The target is the gamma-glutamylcyclotransferase of Polycladospora coralii, or possibly one domain of it.

Target sequence: MLYFAYGSCMDEKSFAETVGMNHFTTLGRAVLSDYTLVFNWCSQKSGTGVADIIPKPDEWMEGVLYQLDDLALPPLDRREGVHEGIYYRKRIQVKYNHQDLKVMTYSVVNKSDQEIKPSVSYLQKIYNGTKKHLSPIYLQKLVEKWEKQFGISSFRG

Starting binder: MIRTIVPDIPLSEEDAAFDRIEADFRAQGAAAGMEVEDVRYSLLTDPDAPDANIRRWEIEASFRPAPPQ

Computed backbone of the complex, before any changes:
Amino acid sequence: MLYFAYGSCMDEKSFAETVGMNHFTTLGRAVLSDYTLVFNWCSQKSGTGVADIIPKPDEWMEGVLYQLDDLALPPLDRREGVHEGIYYRKRIQVKYNHQDLKVMTYSVVNKSDQEIKPSVSYLQKIYNGTKKHLSPIYLQKLVEKWEKQFGISSFRG
Amino acid sequence: MIRTIVPDIPLSEEDAAFDRIEADFRAQGAAAGMEVEDVRYSLLTDPDAPDANIRRWEIEASFRPAPPQ
Repeated sequence: MLYFAYGSCMDEKSFAETVGMNHFTTLGRAVLSDYTLVFNWCSQKSGTGVADIIPKPDEWMEGVLYQLDDLALPPLDRREGVHEGIYYRKRIQVKYNHQDLKVMTYSVVNKSDQEIKPSVSYLQKIYNGTKKHLSPIYLQKLVEKWEKQFGISSFRG
Repeated sequence: MIRTIVPDIPLSEEDAAFDRIEADFRAQGAAAGMEVEDVRYSLLTDPDAPDANIRRWEIEASFRPAPPQ
């Protein structure tokens, strides 16, 4: 199964702790057209915003494409709270190496109308994954958006 | 909006089962002049349950009017 990660799961160390190093392969950068990255769910545990994707015509975003074996699926669904109704599984079309691929991702069940400020540590994970795997233009787009929206502008690395 | 419950899907068969269900939703939409807008997969099986390698899903489709040709 192909999985499109756009949040903290783009950090391979964090992802490997969830699914196990032997249960995924990192393929690389994929592009999702007509969507944008937002933070529209408040974690009950942290009180801070978590990442989501929403449709937005003429916008684009990037994420990391993983190839998963079957044993990655239950721990990943658990991390995403799919049984608890936090995220749901969704299938989307992304472009990877000039090919259109149908892939799995997650989206927030109960979307807030207003974005909620994420923690700096959560954004640092997205920053790290974006810098390592995604385009510099997309990284700049995210950093500028986060500074404007949340006043967060200092990242390590 | 259409909902269906799909019991007892093995992990190795989830993609194929979901492809089949999406095709059925697409056909139902087309018969009504509608196209599928979104499909949501909600896990009904407790991931902490023993033998959670065979899972039960609720699958929900939303529709929008088909674009003119």

The site on the target spans a helical stretch with D70, L73, P74, D77 and R78, a loop with V82 and H83, and a strand from Y88 to R91, with M1 and K102 nearby. The starting design, a 69-residue minibinder, is the first lead, and mutations are numbered along its chain. All structures and outcomes here come from structure prediction, with no binding measured.

The first mutant is T45M/R55I, both in binder loops. T45 hydrogen bonds through the backbone with target H83, while R55 forms a salt bridge with target D77 and lies near the like-charged R89. The mutant underperforms badly in silico, and the model cannot place it reliably. Isoleucine cannot pair with D77, a plausible cost, though T45M may contribute.

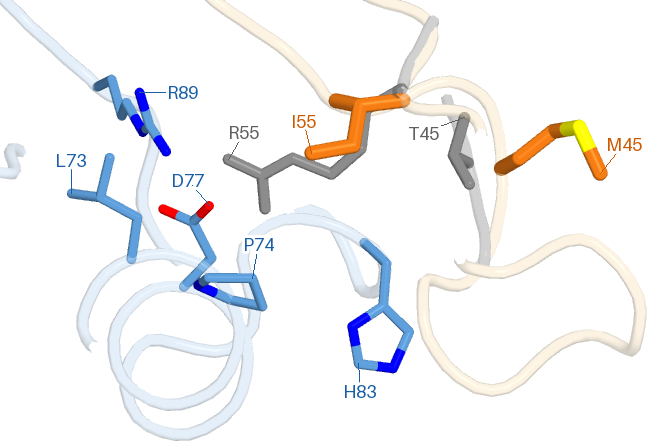
R55I and T45M near target D77, H83 and R89, with old side chains gray, new ones orange and target residues blue. Each close-up shows one of several predicted models, with close polar atoms joined by dashes; only those that persist from model to model count as bonds in the text.

In E22N/R55Y, the D77 partner changes again, along with E22, which reaches from the binder's first helix to form salt bridges with target R91 and K102. This design is far less likely to bind, by the model, and no trustworthy complex emerges. Both replacements are neutral, so lost charge pairing at either site could be responsible.

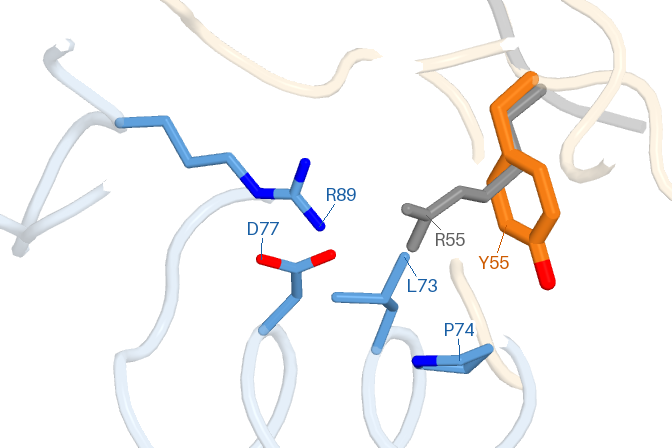
R55Y, overlaid on the earlier pose, near target L73, P74, D77 and R89.

E14Q/R55Y combines the same tyrosine with a change at helix residue E14, which pairs with target R89. It comes out behind in the prediction. The binder shifts, neither new residue keeps a steady contact, and binder L11 and D15 lose their packing on target L73/P74 and M1, respectively. The two salt bridges may help hold the binder in position.

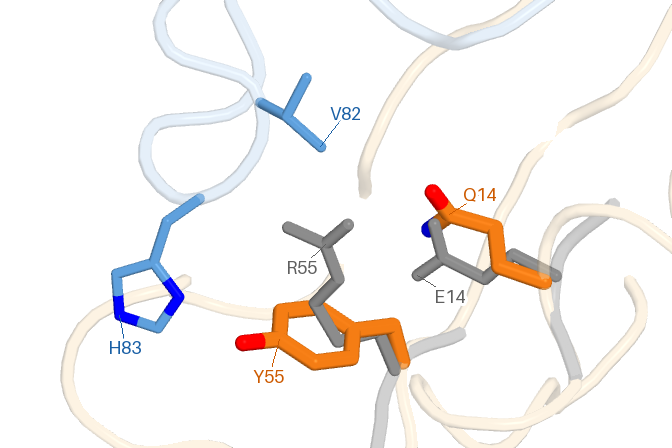
R55Y and E14Q with target V82 and H83, the old binder overlaid on the new pose.

F18R/E22Q alters two helix residues that lie against target R91, with E22 also pairing with R91 and K102. The result is expected to be a much weaker binder, with no dependable placement. Adding a positive charge and removing a negative one beside these basic residues probably creates repulsion.

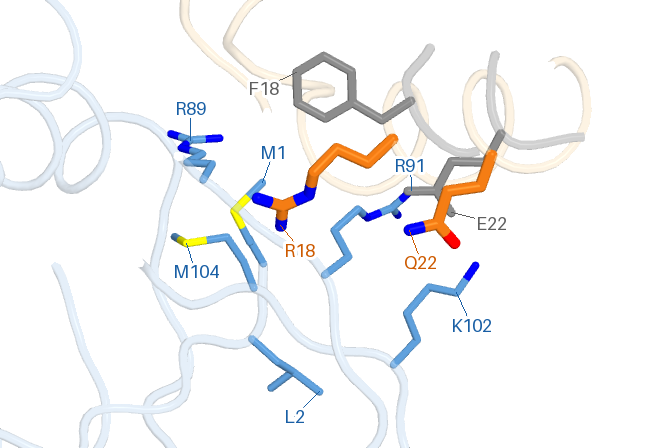
F18R and E22Q, overlaid on the earlier pose, near target R89, R91 and K102.

D19Y replaces another helix residue that forms a salt bridge with target R91. The modelled interaction gets weaker. The tyrosine only grazes R91, binder F18 stops packing there, and L11 leaves target L73. This single change suggests that R91 is better served by a carboxylate at 19 than by a ring.

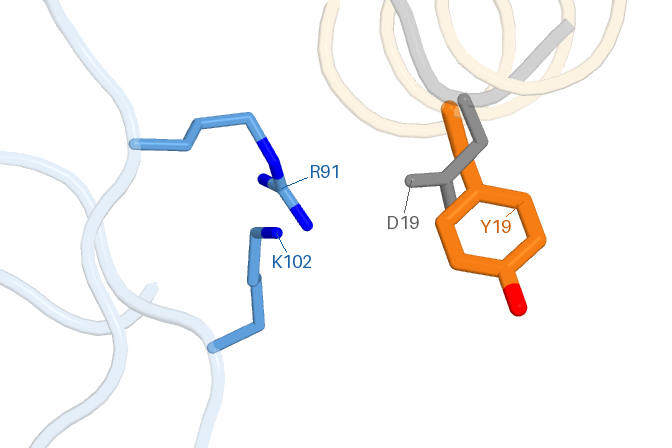
D19Y beside target R91 and K102.

D46H changes a loop residue that just brushes target H83. The prediction is about level with the current lead. The histidine packs against H83, but binder D48 loses its salt bridge with target R78, so the two effects may cancel.

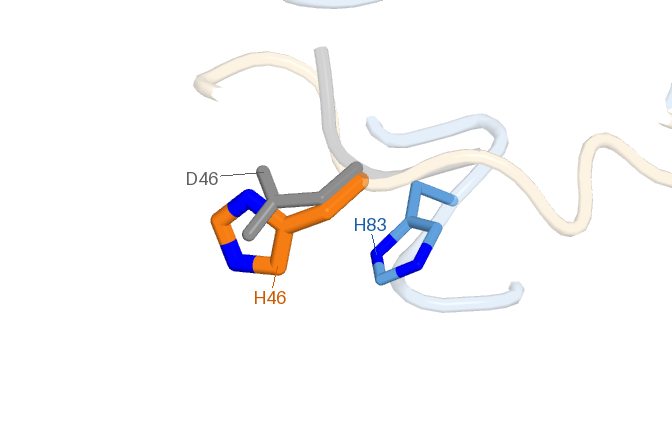
D46H beside target H83.

In R40G/L43T, the original R40 rests on target Y88 from the binder's second strand, while loop residue L43 packs against V82 and H83 and makes a backbone hydrogen bond with H83. The mutant falls far behind in the prediction, and its position on the target is unresolved. Both side chains shrink, probably removing useful packing, and glycine may also loosen the strand.

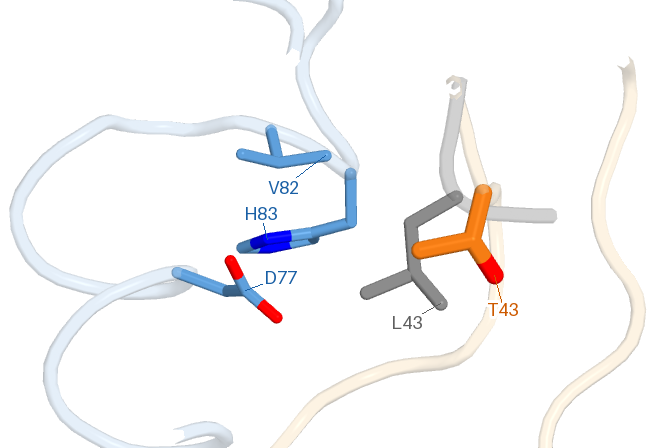
L43T near target D77, V82 and H83.

E22S/P47S replaces the partner of target R91 and K102 and a loop proline that leans on target H83. The modelled interaction is essentially unchanged. S22 has no stable contact, while S47 packs on target R78 and makes a backbone hydrogen bond with it. Binder F18 leaves R91, and L43 and L44 lose their hydrogen bonds to H83. The E22 salt bridges thus appear dispensable, at least alongside P47S.

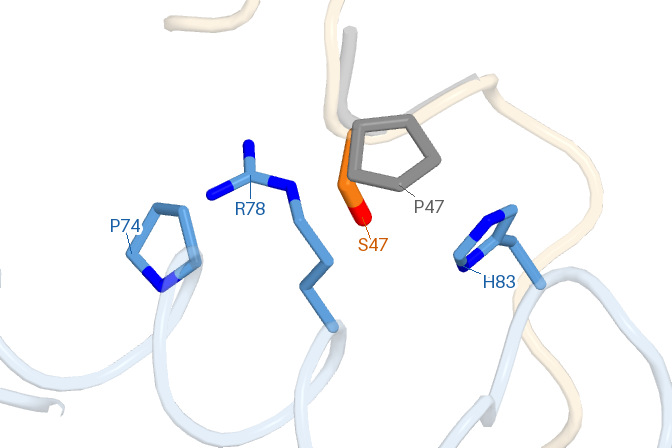
P47S near target P74, R78 and H83.

L44G removes the side chain of a loop residue that has a backbone hydrogen bond with target H83. It outperforms in silico and becomes the current lead. G44 scarcely reaches H83, and the backbone bonds from L43 and T45 to H83 disappear too. Lost bonds do not explain a gain, but glycine may let the loop adopt a less strained shape.

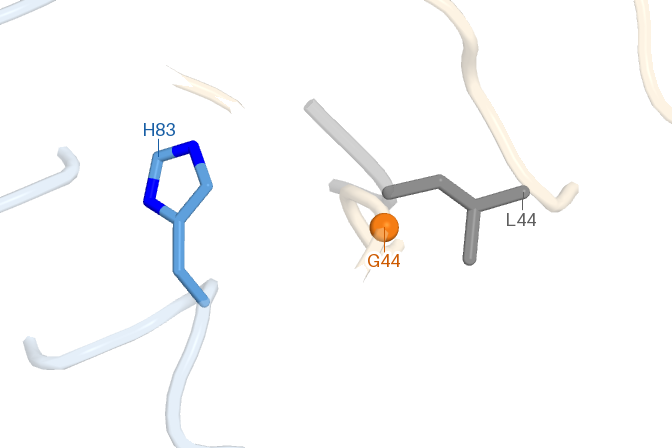
L44G beside target H83.

On this background, E22K/L43Y reverses the charge paired with target R91 and K102 and enlarges L43, now packed against target D77, V82 and H83. Binding is far less likely, by the model, which finds no convincing arrangement. Lysine could be repelled by its basic neighbors, and tyrosine could crowd the space that leucine fills.

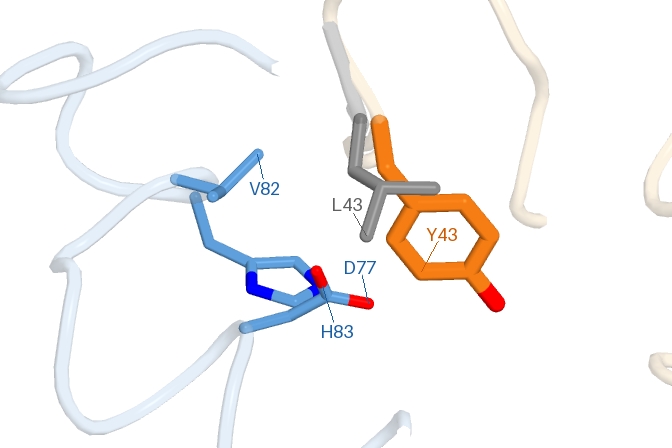
L43Y, overlaid on the earlier pose, near target D77, V82 and H83.

F18W enlarges the helix ring that lies on target R91. The modelled interaction gets much weaker. Tryptophan still packs on R91 and binder R40 gains a hydrogen bond to the backbone of target V109, but the D15 contact with M1 and the R55 salt bridge with D77 are lost. The bulkier ring seems to disturb the fit well beyond its own position.

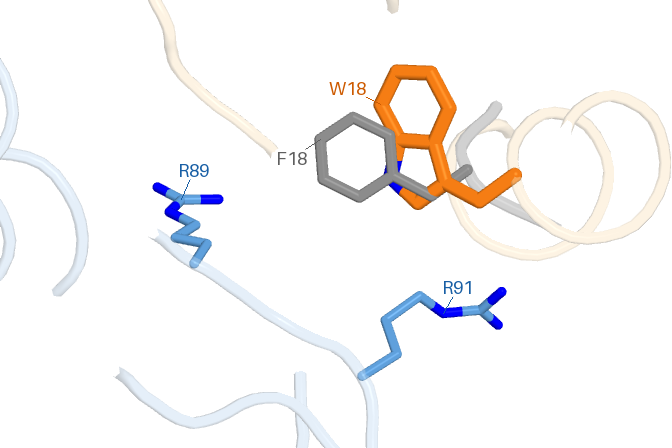
F18W beside target R89 and R91.

E22D/D38R shortens the acid facing target R91 and K102 and reverses the charge of strand residue D38, which pairs with target K90. The mutant underperforms by a wide margin in silico, with no credible docking. Since even serine was tolerated at 22, repulsion between R38 and K90 is the likelier cause, though it is not tested alone.

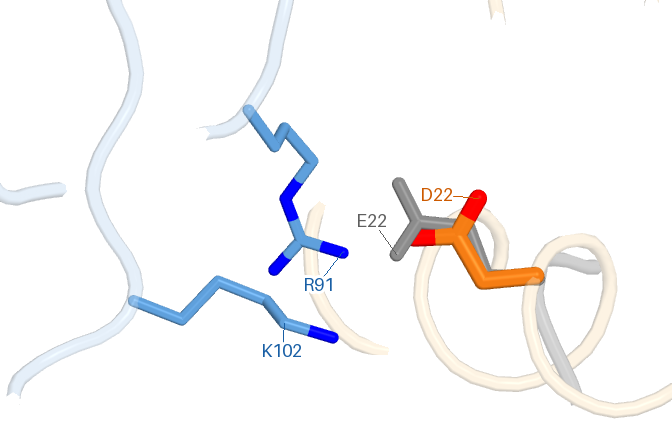
E22D, overlaid on the earlier pose, near target R91 and K102.

D15E/D38E lengthens two acids: helix residue D15, which touches target M1 and pairs with R91, and D38, the partner of K90. This mutant is expected to be a stronger binder and takes over as the current lead. E15 keeps M1 but gives up the salt bridge. E38 retains K90 while packing against and hydrogen bonding with target Y88, and binder L43 gains a backbone bond with V82. The longer reach at 38 may help, although the two mutations cannot be separated.

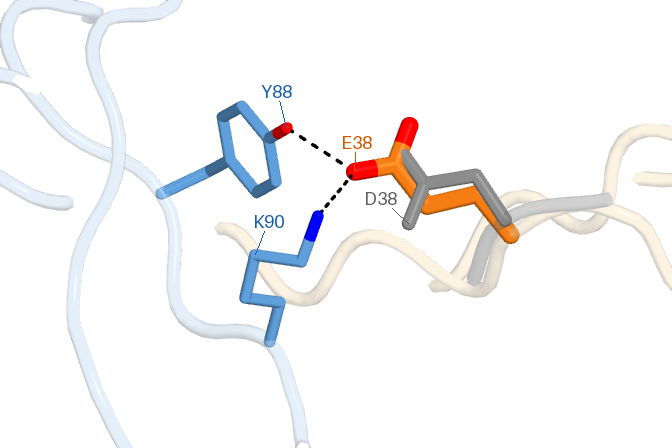
D38E beside target Y88 and K90.

W57K replaces the tryptophan in the binder's third strand that packs on target R89. It comes out far behind in the prediction, without a reliable bound structure. A broad ring suits the flat face of an arginine, whereas lysine brings a like charge, and it may also support the binder's fold less well.

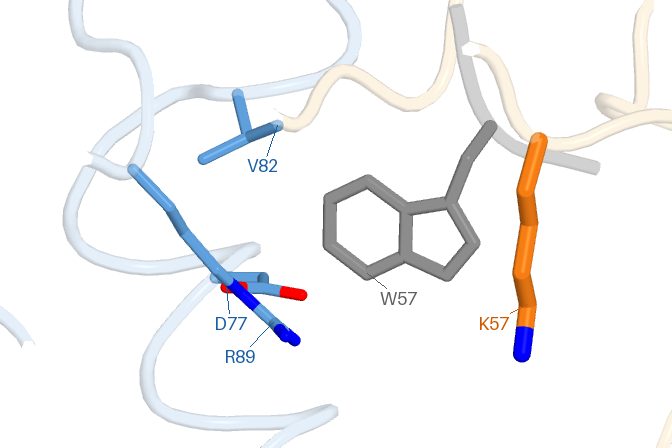
W57K near target D77, V82 and R89.

G44L/N53R restores leucine where glycine skims target H83 and changes N53, a loop residue with no lasting target contact. The design is less likely to bind, by the model. The backbone bonds from binder residues 43 to 45 to H83 return, the L43 bond to V82 goes, and R53 only grazes target L71. This fits the earlier preference for glycine at 44.

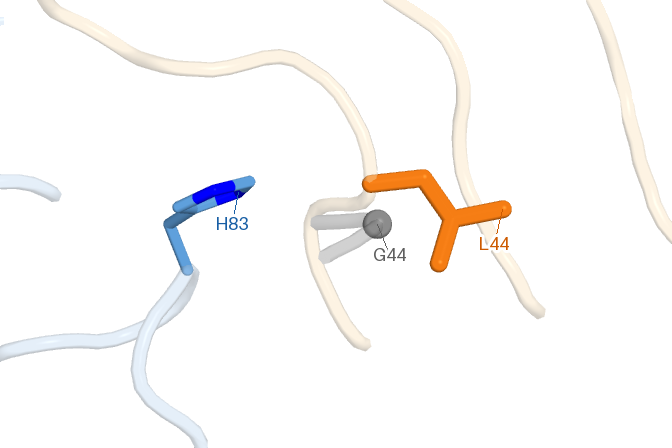
G44L beside target H83.

N53R/I59V keeps G44 and pairs the same arginine with a change in the third strand, where I59, like N53, has no steady target contact. The modelled interaction gets stronger, and this becomes the current lead. R53 is again at the fringe of L71, and V59 makes no lasting contact. Binder P50 now packs on target D77, while L11 loses packing on L73, and F18 and E22 on R91. The contacts offer no clear explanation, but the result points to G44L as the liability in the previous mutant.

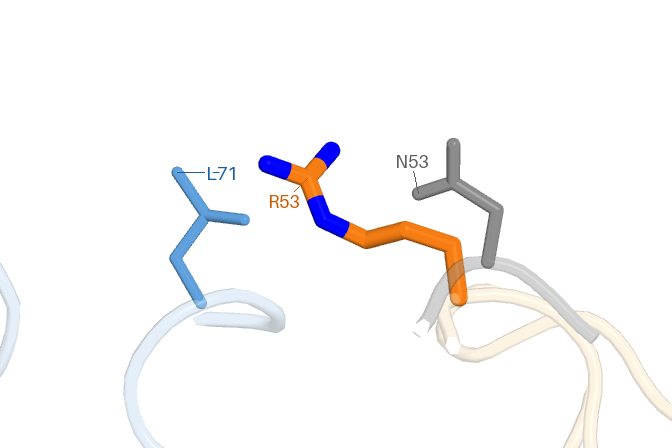
N53R beside target L71.

In R40L/D51Y, the original R40 packs on and hydrogen bonds with target Y88, and loop residue D51 forms a salt bridge with target R78. A much weaker binder is expected. L40 keeps only the packing, and Y51 hardly reaches R78. Binder E38 also stops packing on Y88, and F18 and P47 lose their backbone bonds with R91 and R78, respectively. Nonpolar bulk appears to be a poor substitute at one or both positions.

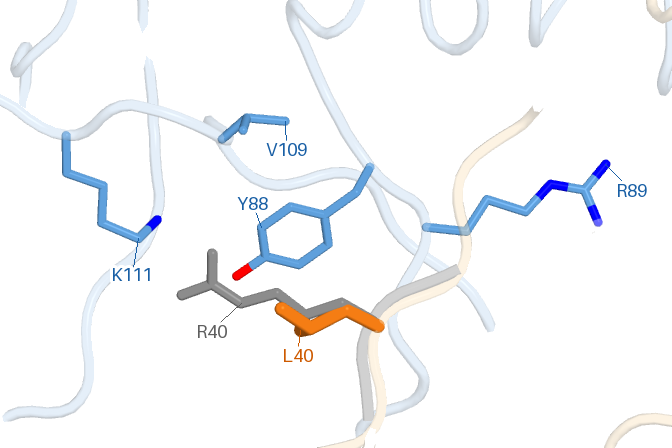
R40L near target Y88, R89, V109 and K111.

The best design overall is D15E/D38E/L44G/N53R/I59V. It far outperforms the start in silico, and its interface is predicted with confidence.

Final binder: MIRTIVPDIPLSEEEAAFDRIEADFRAQGAAAGMEVEEVRYSLGTDPDAPDARIRRWEVEASFRPAPPQ

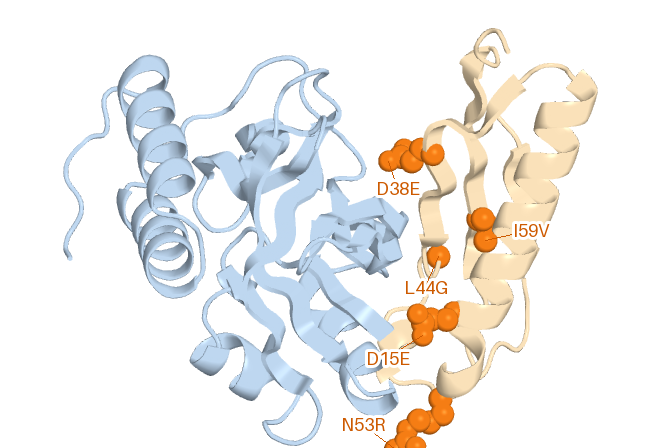
The final complex, with the target pale blue, the binder pale orange and side chains that differ from the start as orange spheres.

The predictions favor a binder that meets this target's basic residues with acids: E14 for R89, D19 for R91, E38 for K90 and D51 for R78, with E22 apparently more dispensable. Binder R55 supplies the opposite charge for target D77, and R40 joins E38 on Y88. Y41 pairs backbone to backbone with target R89, whose side chain lies against W57. The model also favors phenylalanine at 18 and a flexible glycine at 44, and retains leucines at 11 and 43 for packing on target P74 and V82. Support is most direct for F18, D19, G44 and W57, each tested alone. The predictions argue against adding positive charge opposite target R89, K90, R91 or K102, enlarging the ring at 18, trading salt bridges for bulky neutral residues, and preserving backbone bonds to H83 for their own sake.